# Designing a nanobody against CutA

Our target is the divalent-cation tolerance protein CutA from a Candidatus Saccharibacteria bacterium.

Target sequence: MRKLCYLTLTCDDSEKEVIANALLEKHLIVCAKFLPVNAMYWWQGSIANENEVMLFMESADDLFEEIERELKKIHSYDTFVLTQIAINNINEDARKWMEGELKTGEQ

Starting nanobody, numbered sequentially along the chain: QVQLVESGGGLVQAGGSLRLSCAASGFDVSKAVMAWYRQAPGKEREWVAAITVKNDKTKYADSVKGRFTISRDNAKNTVYLQMNSLKPEDTAVYYCYVIWTGEYWGQGTQVTVSA

Predicted starting complex, target first:
């Protein structure tokens, strides 16, 4: 049974749809939800404060490296954070939907 | 309707330079990821360079870093690829590529680099 996951990624609001479209068009994710966030983080010795968008996405564990490679081509951040969160349980109909939409992994 | 028209290809000797242009219509180039891909005979289409939506960050494949420069002119709705220090292995059809509301490709322009 394929291991399904959530992926999280933050980006500027101006990029959210372009990033989602790039991943959806390649069937690397099934869904992207956009959550506006206010972020604080260390940057170059200071605490930065920025408005961002968190993409909350549904995918599979075996697609992570390909997703990272695609994001490296298009994401404006010097360092972006792509996080994989295991899905322990999902209802059967949602699993069938996700497995039917996602790109098949390498063998 | 999105249209991408590449120009500026041609024949050049190794060590030479070319500038490719991609004139876009049907969308604002500043709101999309603009990129260049290339395809050599018998090979898969490969990514060359991209320019991001935010802050015009430029990204390059390792094989072209330091030699190629992607840029964007928002007033002309046009993207460029400046190719310097060209090598025979740069010979390919070069395609303009856009990620916006979907994926869009230009028709391609031939670049041939002679030894």
């Amino acid at each position: 049974m394929r291991k399904l996951c959530y992926l999280t990624l933050t980006c500027d609001d101006s990029e959210k749809e372009v990033i989602a479209n790039a991943l959806l068009e390649k069937h690397l994710i099934v869904c992207a939800k956009f959550l506006p966030v206010n972020a604080m983080y260390w940057w170059q010795g200071s605490i930065a404060n920025e408005n961002e968008v968190m993409l909350f996405m549904e995918s599979a564990d075996d697609l992570f490296e390909e997703i990272e490679r695609e994001l490296k081509k298009i994401h404006s951040y010097d360092t972006f954070v792509l996080t994989q969160i295991a899905i322990n349980n999902i209802n059967e109909d949602a699993r069938k939907w996700m497995e039917g939409e996602l790109k098949t992994g390498e063998q | 309707q999105v249209q991408l028209v590449e120009s500026g290809g041609g024949l050049v000797q190794a060590g030479g330079s070319l500038r490719l242009s991609c004139a876009a219509s049907g969308f604002d180039v500043s709101k999309a990821v603009m990129a260049w891909y290339r395809q050599a005979p018998g090979k898969e289409r490969e990514w060359v360079a991209a320019i991001t939506v935010k802050n015009d960050k430029t990204k390059y494949a390792d094989s072209v870093k330091g030699r190629f420069t992607i840029s964007r002119d928002n007033a002309k709705n046009t993207v460029y690829l400046q190719m310097n220090s060209l090598k025979p292995e740069d010979t390919a059809v070069y395609y303009c590529y856009v990620i916006w509301t979907g994926e869009y490709w230009g028709q391609g322009t031939q670049v041939t680099v002679s030894a």

Every structure and effect we discuss comes from computational prediction rather than measurement.

## 1. Positions 59 and 103

Here we examine two binder changes, K to P at position 59 and E to D at position 103. Predicted binding is greatly diminished. In the starting design, K59 in CDR2 hydrogen-bonds to the backbone of target K72 and H75, while E103 in CDR3 forms a salt bridge with target K26. Proline cannot donate those hydrogen bonds and aspartate has less reach, but with no reliable pose for the variant, we cannot divide the blame.

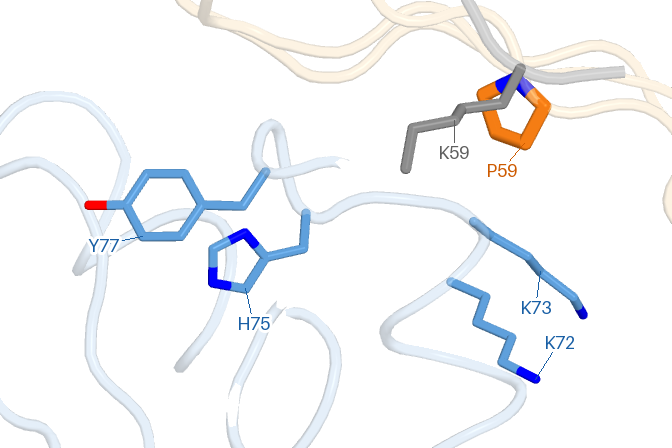
K to P at position 59 near target K72, K73, H75 and Y77, with the old side chain gray, the new one orange and target residues blue. Throughout, dashed lines are the polar contacts of just the one model drawn; the discussion ignores those that don't recur across predictions.

## 2. Position 59

In this binder, K to R at position 59 is predicted to boost binding. Arginine hydrogen-bonds to the backbone of target H75, S76 and Y77, rests against K73 and forms a salt bridge with D78. Its broad, charged tip offers more donors than lysine, which seems to suit this loop. This variant becomes the current lead.

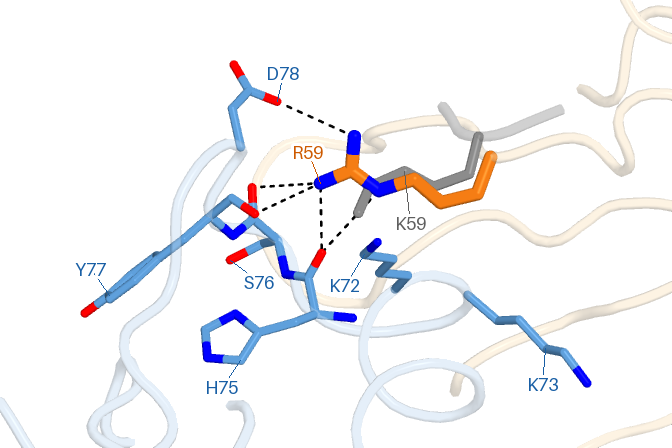
K to R at position 59, with target K72, K73 and H75 through D78.

## 3. Position 97

We next compare Y to H at position 97 with the current lead. Its predicted binding is about equivalent. The tyrosine only grazes target K26 and the histidine makes no consistent contact, so little seems to be at stake. We keep Y97.

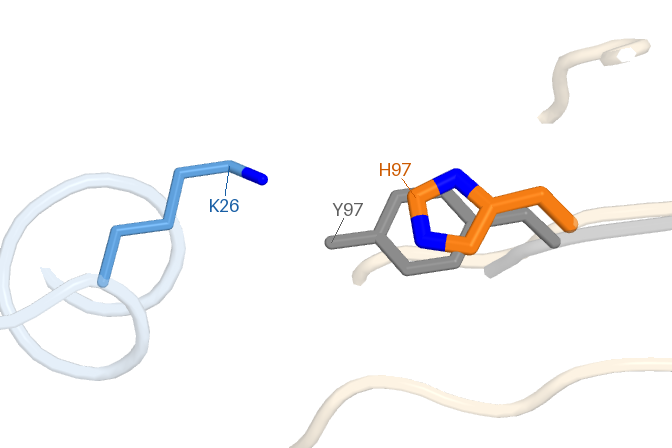
Y to H at position 97, with target K26.

## 4. Positions 54 and 103

For K to Y at position 54 with E to S at position 103, predicted binding is higher. Position 54 gives up a salt bridge with target D12 and lays a ring against D12, S76 and Y77. Position 103 loses its salt bridge with target K26, but also stops holding a negative charge beside target E25, to which it now hydrogen-bonds. Either the ring packing or the relief of repulsion could explain the gain, and we carry both changes forward.

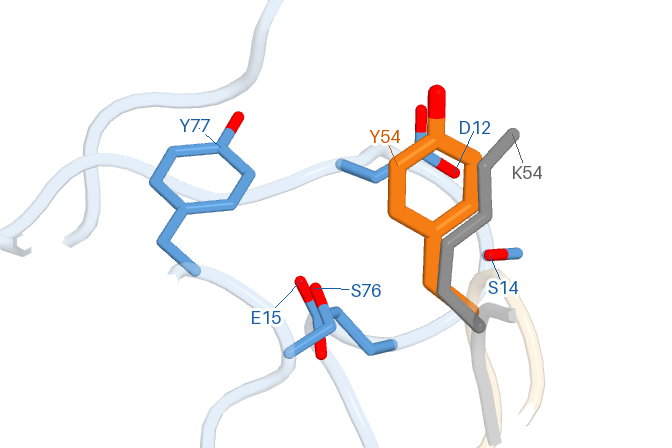
K to Y at position 54, with target D12, S14, E15, S76 and Y77.

## 5. Position 101

Now consider T to N at position 101. Modelled binding is essentially unaffected. A backbone hydrogen bond to target N21 gives way to glancing contact with N21 and E25, suggesting that the bond contributes little. The current lead stands.

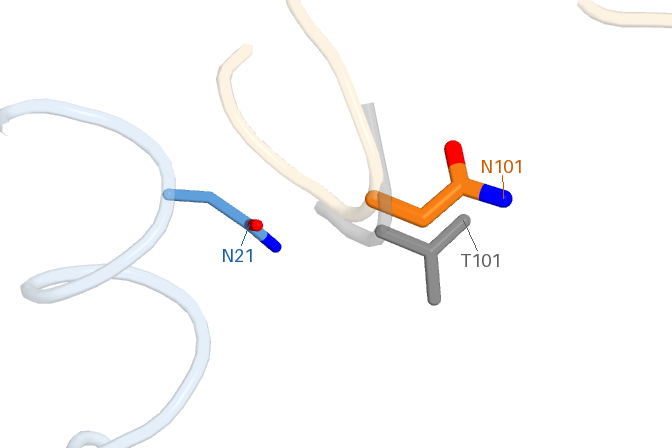
T to N at position 101, with target N21.

## 6. Positions 59 and 103

Combining R to F at position 59 with S to A at position 103 sharply reduces predicted binding. No convincing pose emerges. Phenylalanine cannot supply arginine's hydrogen bonds or salt bridge to the target loop, and alanine lacks the hydroxyl that serine offers target E25. Either loss may matter, and we keep neither change.

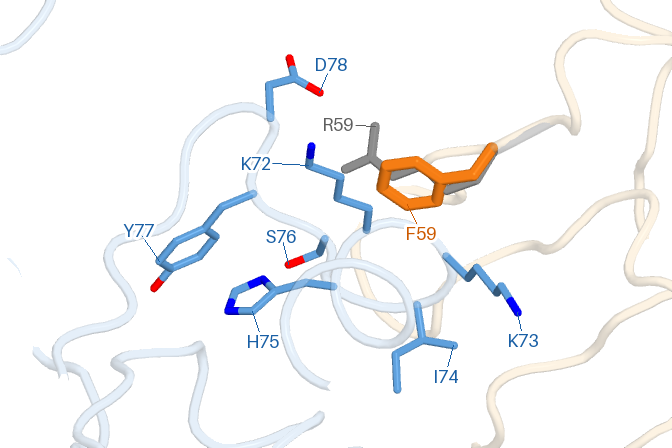
R to F at position 59, laid onto the earlier design's pose, with target K72 through D78.

## 7. Positions 54 and 99

This variant pairs Y to F at position 54 with I to V at position 99. Its predicted binding is worse than the current lead's. F54 still meets target D12, S76 and Y77, and V99 still meets target V18 and A22. With the same partners on both sides, the contacts do not explain the drop. We set the pair aside.

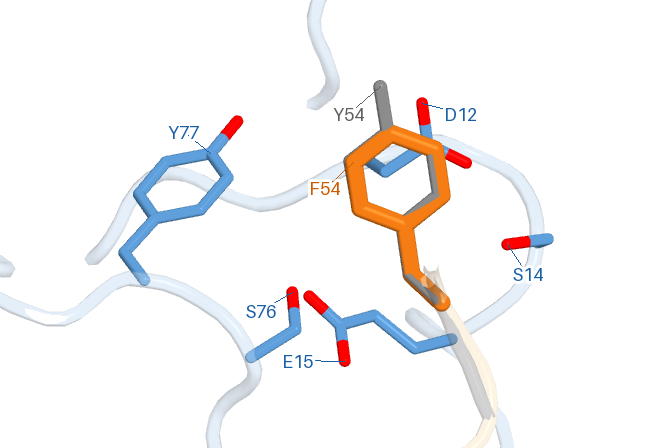
Y to F at position 54, with target D12, S14, E15, S76 and Y77.

## 8. Position 99

For I to V at position 99 alone, predicted binding is lower. Valine retains target V18 and A22 as neighbours, and binder T52 and Y54 even gain hydrogen bonds to target S76. Being one carbon smaller, valine probably fills this hydrophobic spot on the helix less well. That could account for the previous result too, and I99 stays.

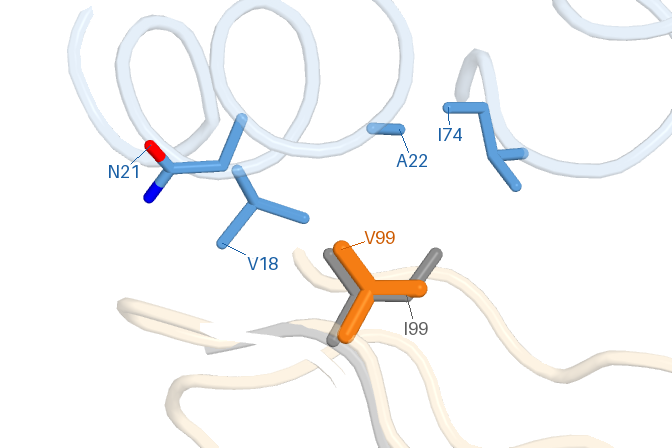
I to V at position 99, with target V18, N21, A22 and I74.

## 9. Positions 101 and 103

Here we take T to N at position 101 together with S to L at position 103. Predicted binding is enhanced. Leucine trades hydrogen bonds to target E25 for packing against E25 and K26, presumably along their carbon stems, and binder I99 now reaches target I74. N101 only brushes the target and was neutral alone, so leucine is the likely source of the gain. Both changes enter the current lead.

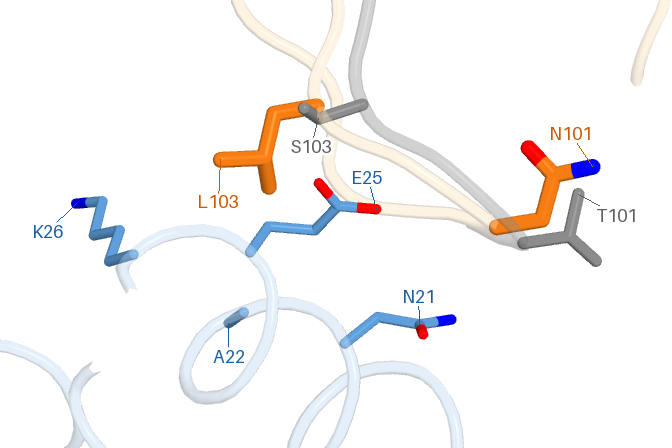
S to L at position 103 and T to N at position 101, with target N21, A22, E25 and K26.

## 10. Position 103

In this binder, L to W at position 103 greatly reduces computed binding. Tryptophan lies against target N21 and E25, leaving K26, while binder I99 loses target I74 and picks up N21. The large ring appears to shift CDR3 away from its earlier fit, so we keep leucine.

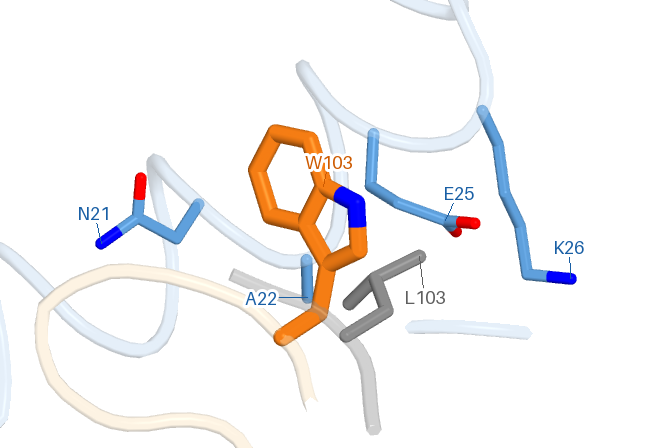
L to W at position 103, with target N21, A22, E25 and K26.

## 11. Positions 54 and 57

Next we compare Y to F at position 54 plus K to F at position 57 with the current lead. Predicted binding is far worse. F54 stays against target D12 and S76, and F57 touches target S76 and D78 but cannot form lysine's salt bridge with D78. Binder R59 also loses its bridge to D78 and its hydrogen bond to S76. Losing both charge pairs is a plausible cause, although neither change is tested alone. We drop both.

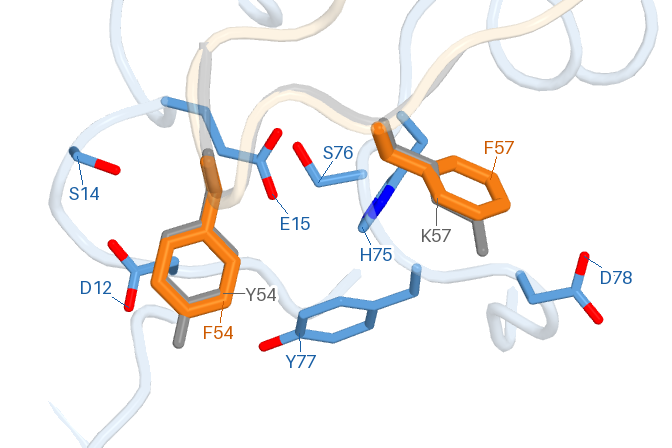
Y to F at position 54 and K to F at position 57, with target D12, S14, E15 and H75 through D78.

## 12. Positions 54 and 102

For Y to R at position 54 with G to S at position 102, predicted binding holds about steady. R54 forms a salt bridge with target D12 and a hydrogen bond to S76, and S102 hydrogen-bonds to target E25. Meanwhile, position 54 loses target E15 and binder V53 loses target S14. Gains and losses may cancel, and the current lead is unchanged.

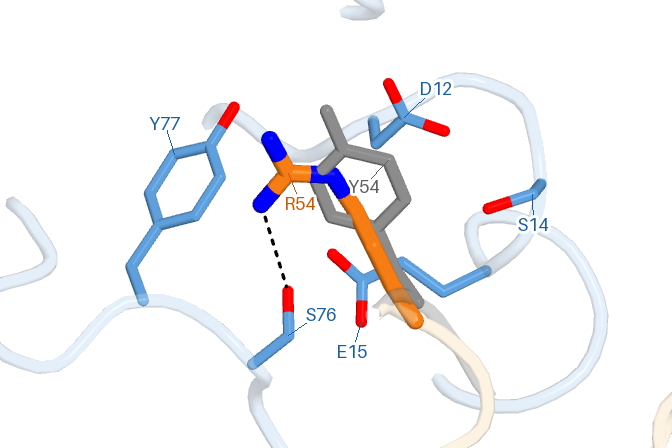
Y to R at position 54, with target D12, S14, E15, S76 and Y77.

## 13. Positions 52 and 101

Now we examine T to P at position 52 with N to L at position 101. Predicted binding is severely diminished, and no dependable pose results. T52 sits against target I74 and S76, whereas N101 hardly meets the target. Proline may distort CDR2, but we cannot separate its effect from leucine's, and neither is kept.

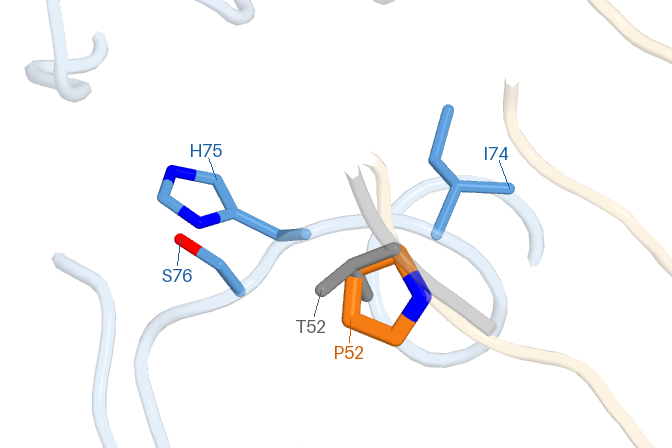
T to P at position 52, with target I74, H75 and S76.

## 14. Position 33

In CDR1, V to Y at position 33 reduces predicted binding. Tyrosine keeps valine's contacts with target V18 and I74 and adds a hydrogen bond to the backbone of K73. But look at its neighbours: binder T52 and I99 lose target I74, and R59 loses target K73. The ring seems to prop the surfaces apart, so V33 stays.

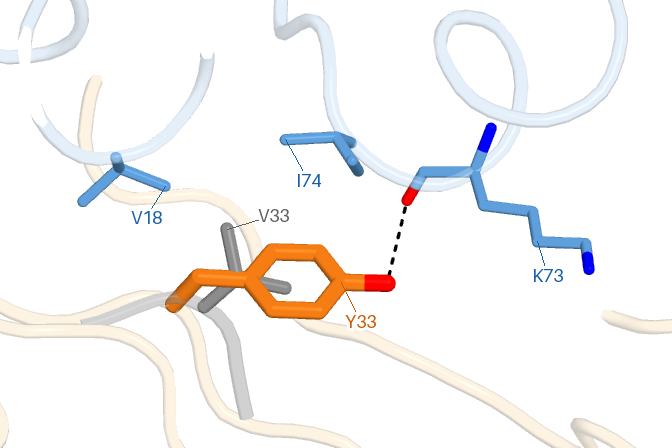
V to Y at position 33, with target V18, K73 and I74.

## 15. Positions 33 and 59

This variant brings together V to W at position 33 and R to Q at position 59. Its predicted binding is much worse than the current lead's, with no trustworthy pose. Tryptophan may crowd target V18 and I74, while the shorter, neutral glutamine cannot form a salt bridge with target D78. Either could be responsible, and both are discarded.

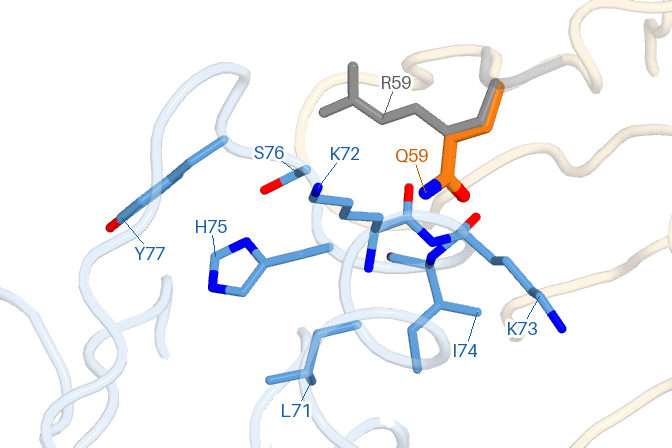
R to Q at position 59, laid onto the earlier design's pose, with target L71 through Y77.

## 16. Position 50

For A to L at position 50, predicted binding is far lower. Alanine only skims target K73, and the leucine variant finds no convincing pose. Light contact evidently need not mean spare room, and leucine may collide with the target or with nearby binder residues. We keep alanine.

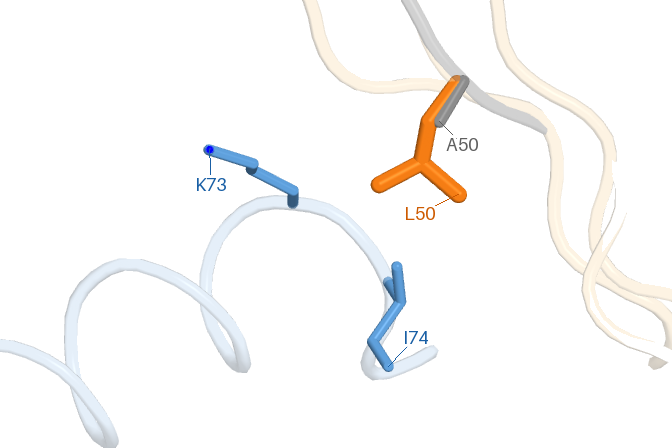
A to L at position 50, laid onto the earlier design's pose, with target K73 and I74.

## 17. Positions 54 and 59

Here we examine Y to I at position 54 with R to Y at position 59. Predicted binding is greatly diminished, again without a reliable pose. We remove both the ring against target D12, E15 and S76 and the arginine that ties into target H75 through D78. Their separate effects are unknown, and the current lead remains.

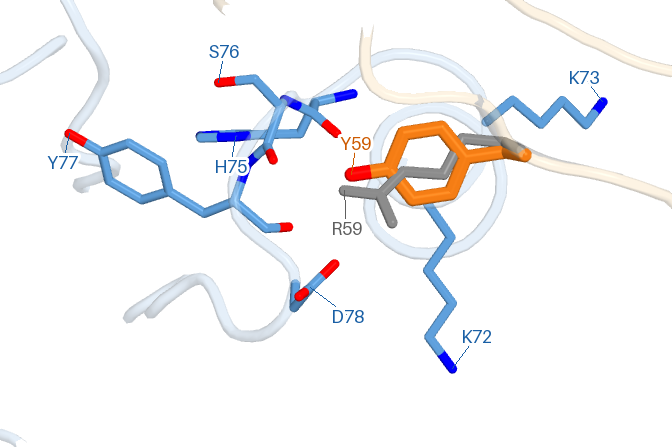
R to Y at position 59, laid onto the earlier design's pose, with target K72, K73 and H75 through D78.

## What this target wants

The best design overall is variant 9, which differs from the start by Y54, R59, N101 and L103. Its predicted binding is far better than the starting design's, and its modelled interface is moderately confident.

Final sequence: QVQLVESGGGLVQAGGSLRLSCAASGFDVSKAVMAWYRQAPGKEREWVAAITVYNDKTRYADSVKGRFTISRDNAKNTVYLQMNSLKPEDTAVYYCYVIWNGLYWGQGTQVTVSA

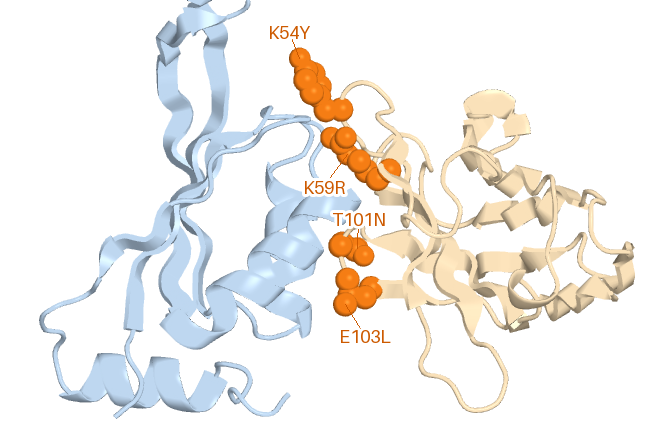
The final complex, with the target pale blue, the binder pale orange and side chains that differ from the start as orange spheres.

Along the target loop from H75 to D78, the predictions favor positive charge and hydrogen-bond donors: arginine at binder position 59, supported by lysine at 57. Position 54, beside target D12, does well with tyrosine, and arginine may serve too.

Against the target helices, they favor moderately sized aliphatic side chains: V33 and I99 on target V18 and I74, and L103 on target E25 and K26. Binder W47, T52, V53 and W100 complete the interface, while positions 97 and 101 tolerate the modest changes tried alone.

The predictions argue against extra bulk at positions 33, 50 and 103, and against shortening I99. Every variant that removes the charge at 57 or 59, or puts proline at 52, also fares badly, though always alongside a second change. Above all, they favor side chains that fit without costing their neighbours a contact.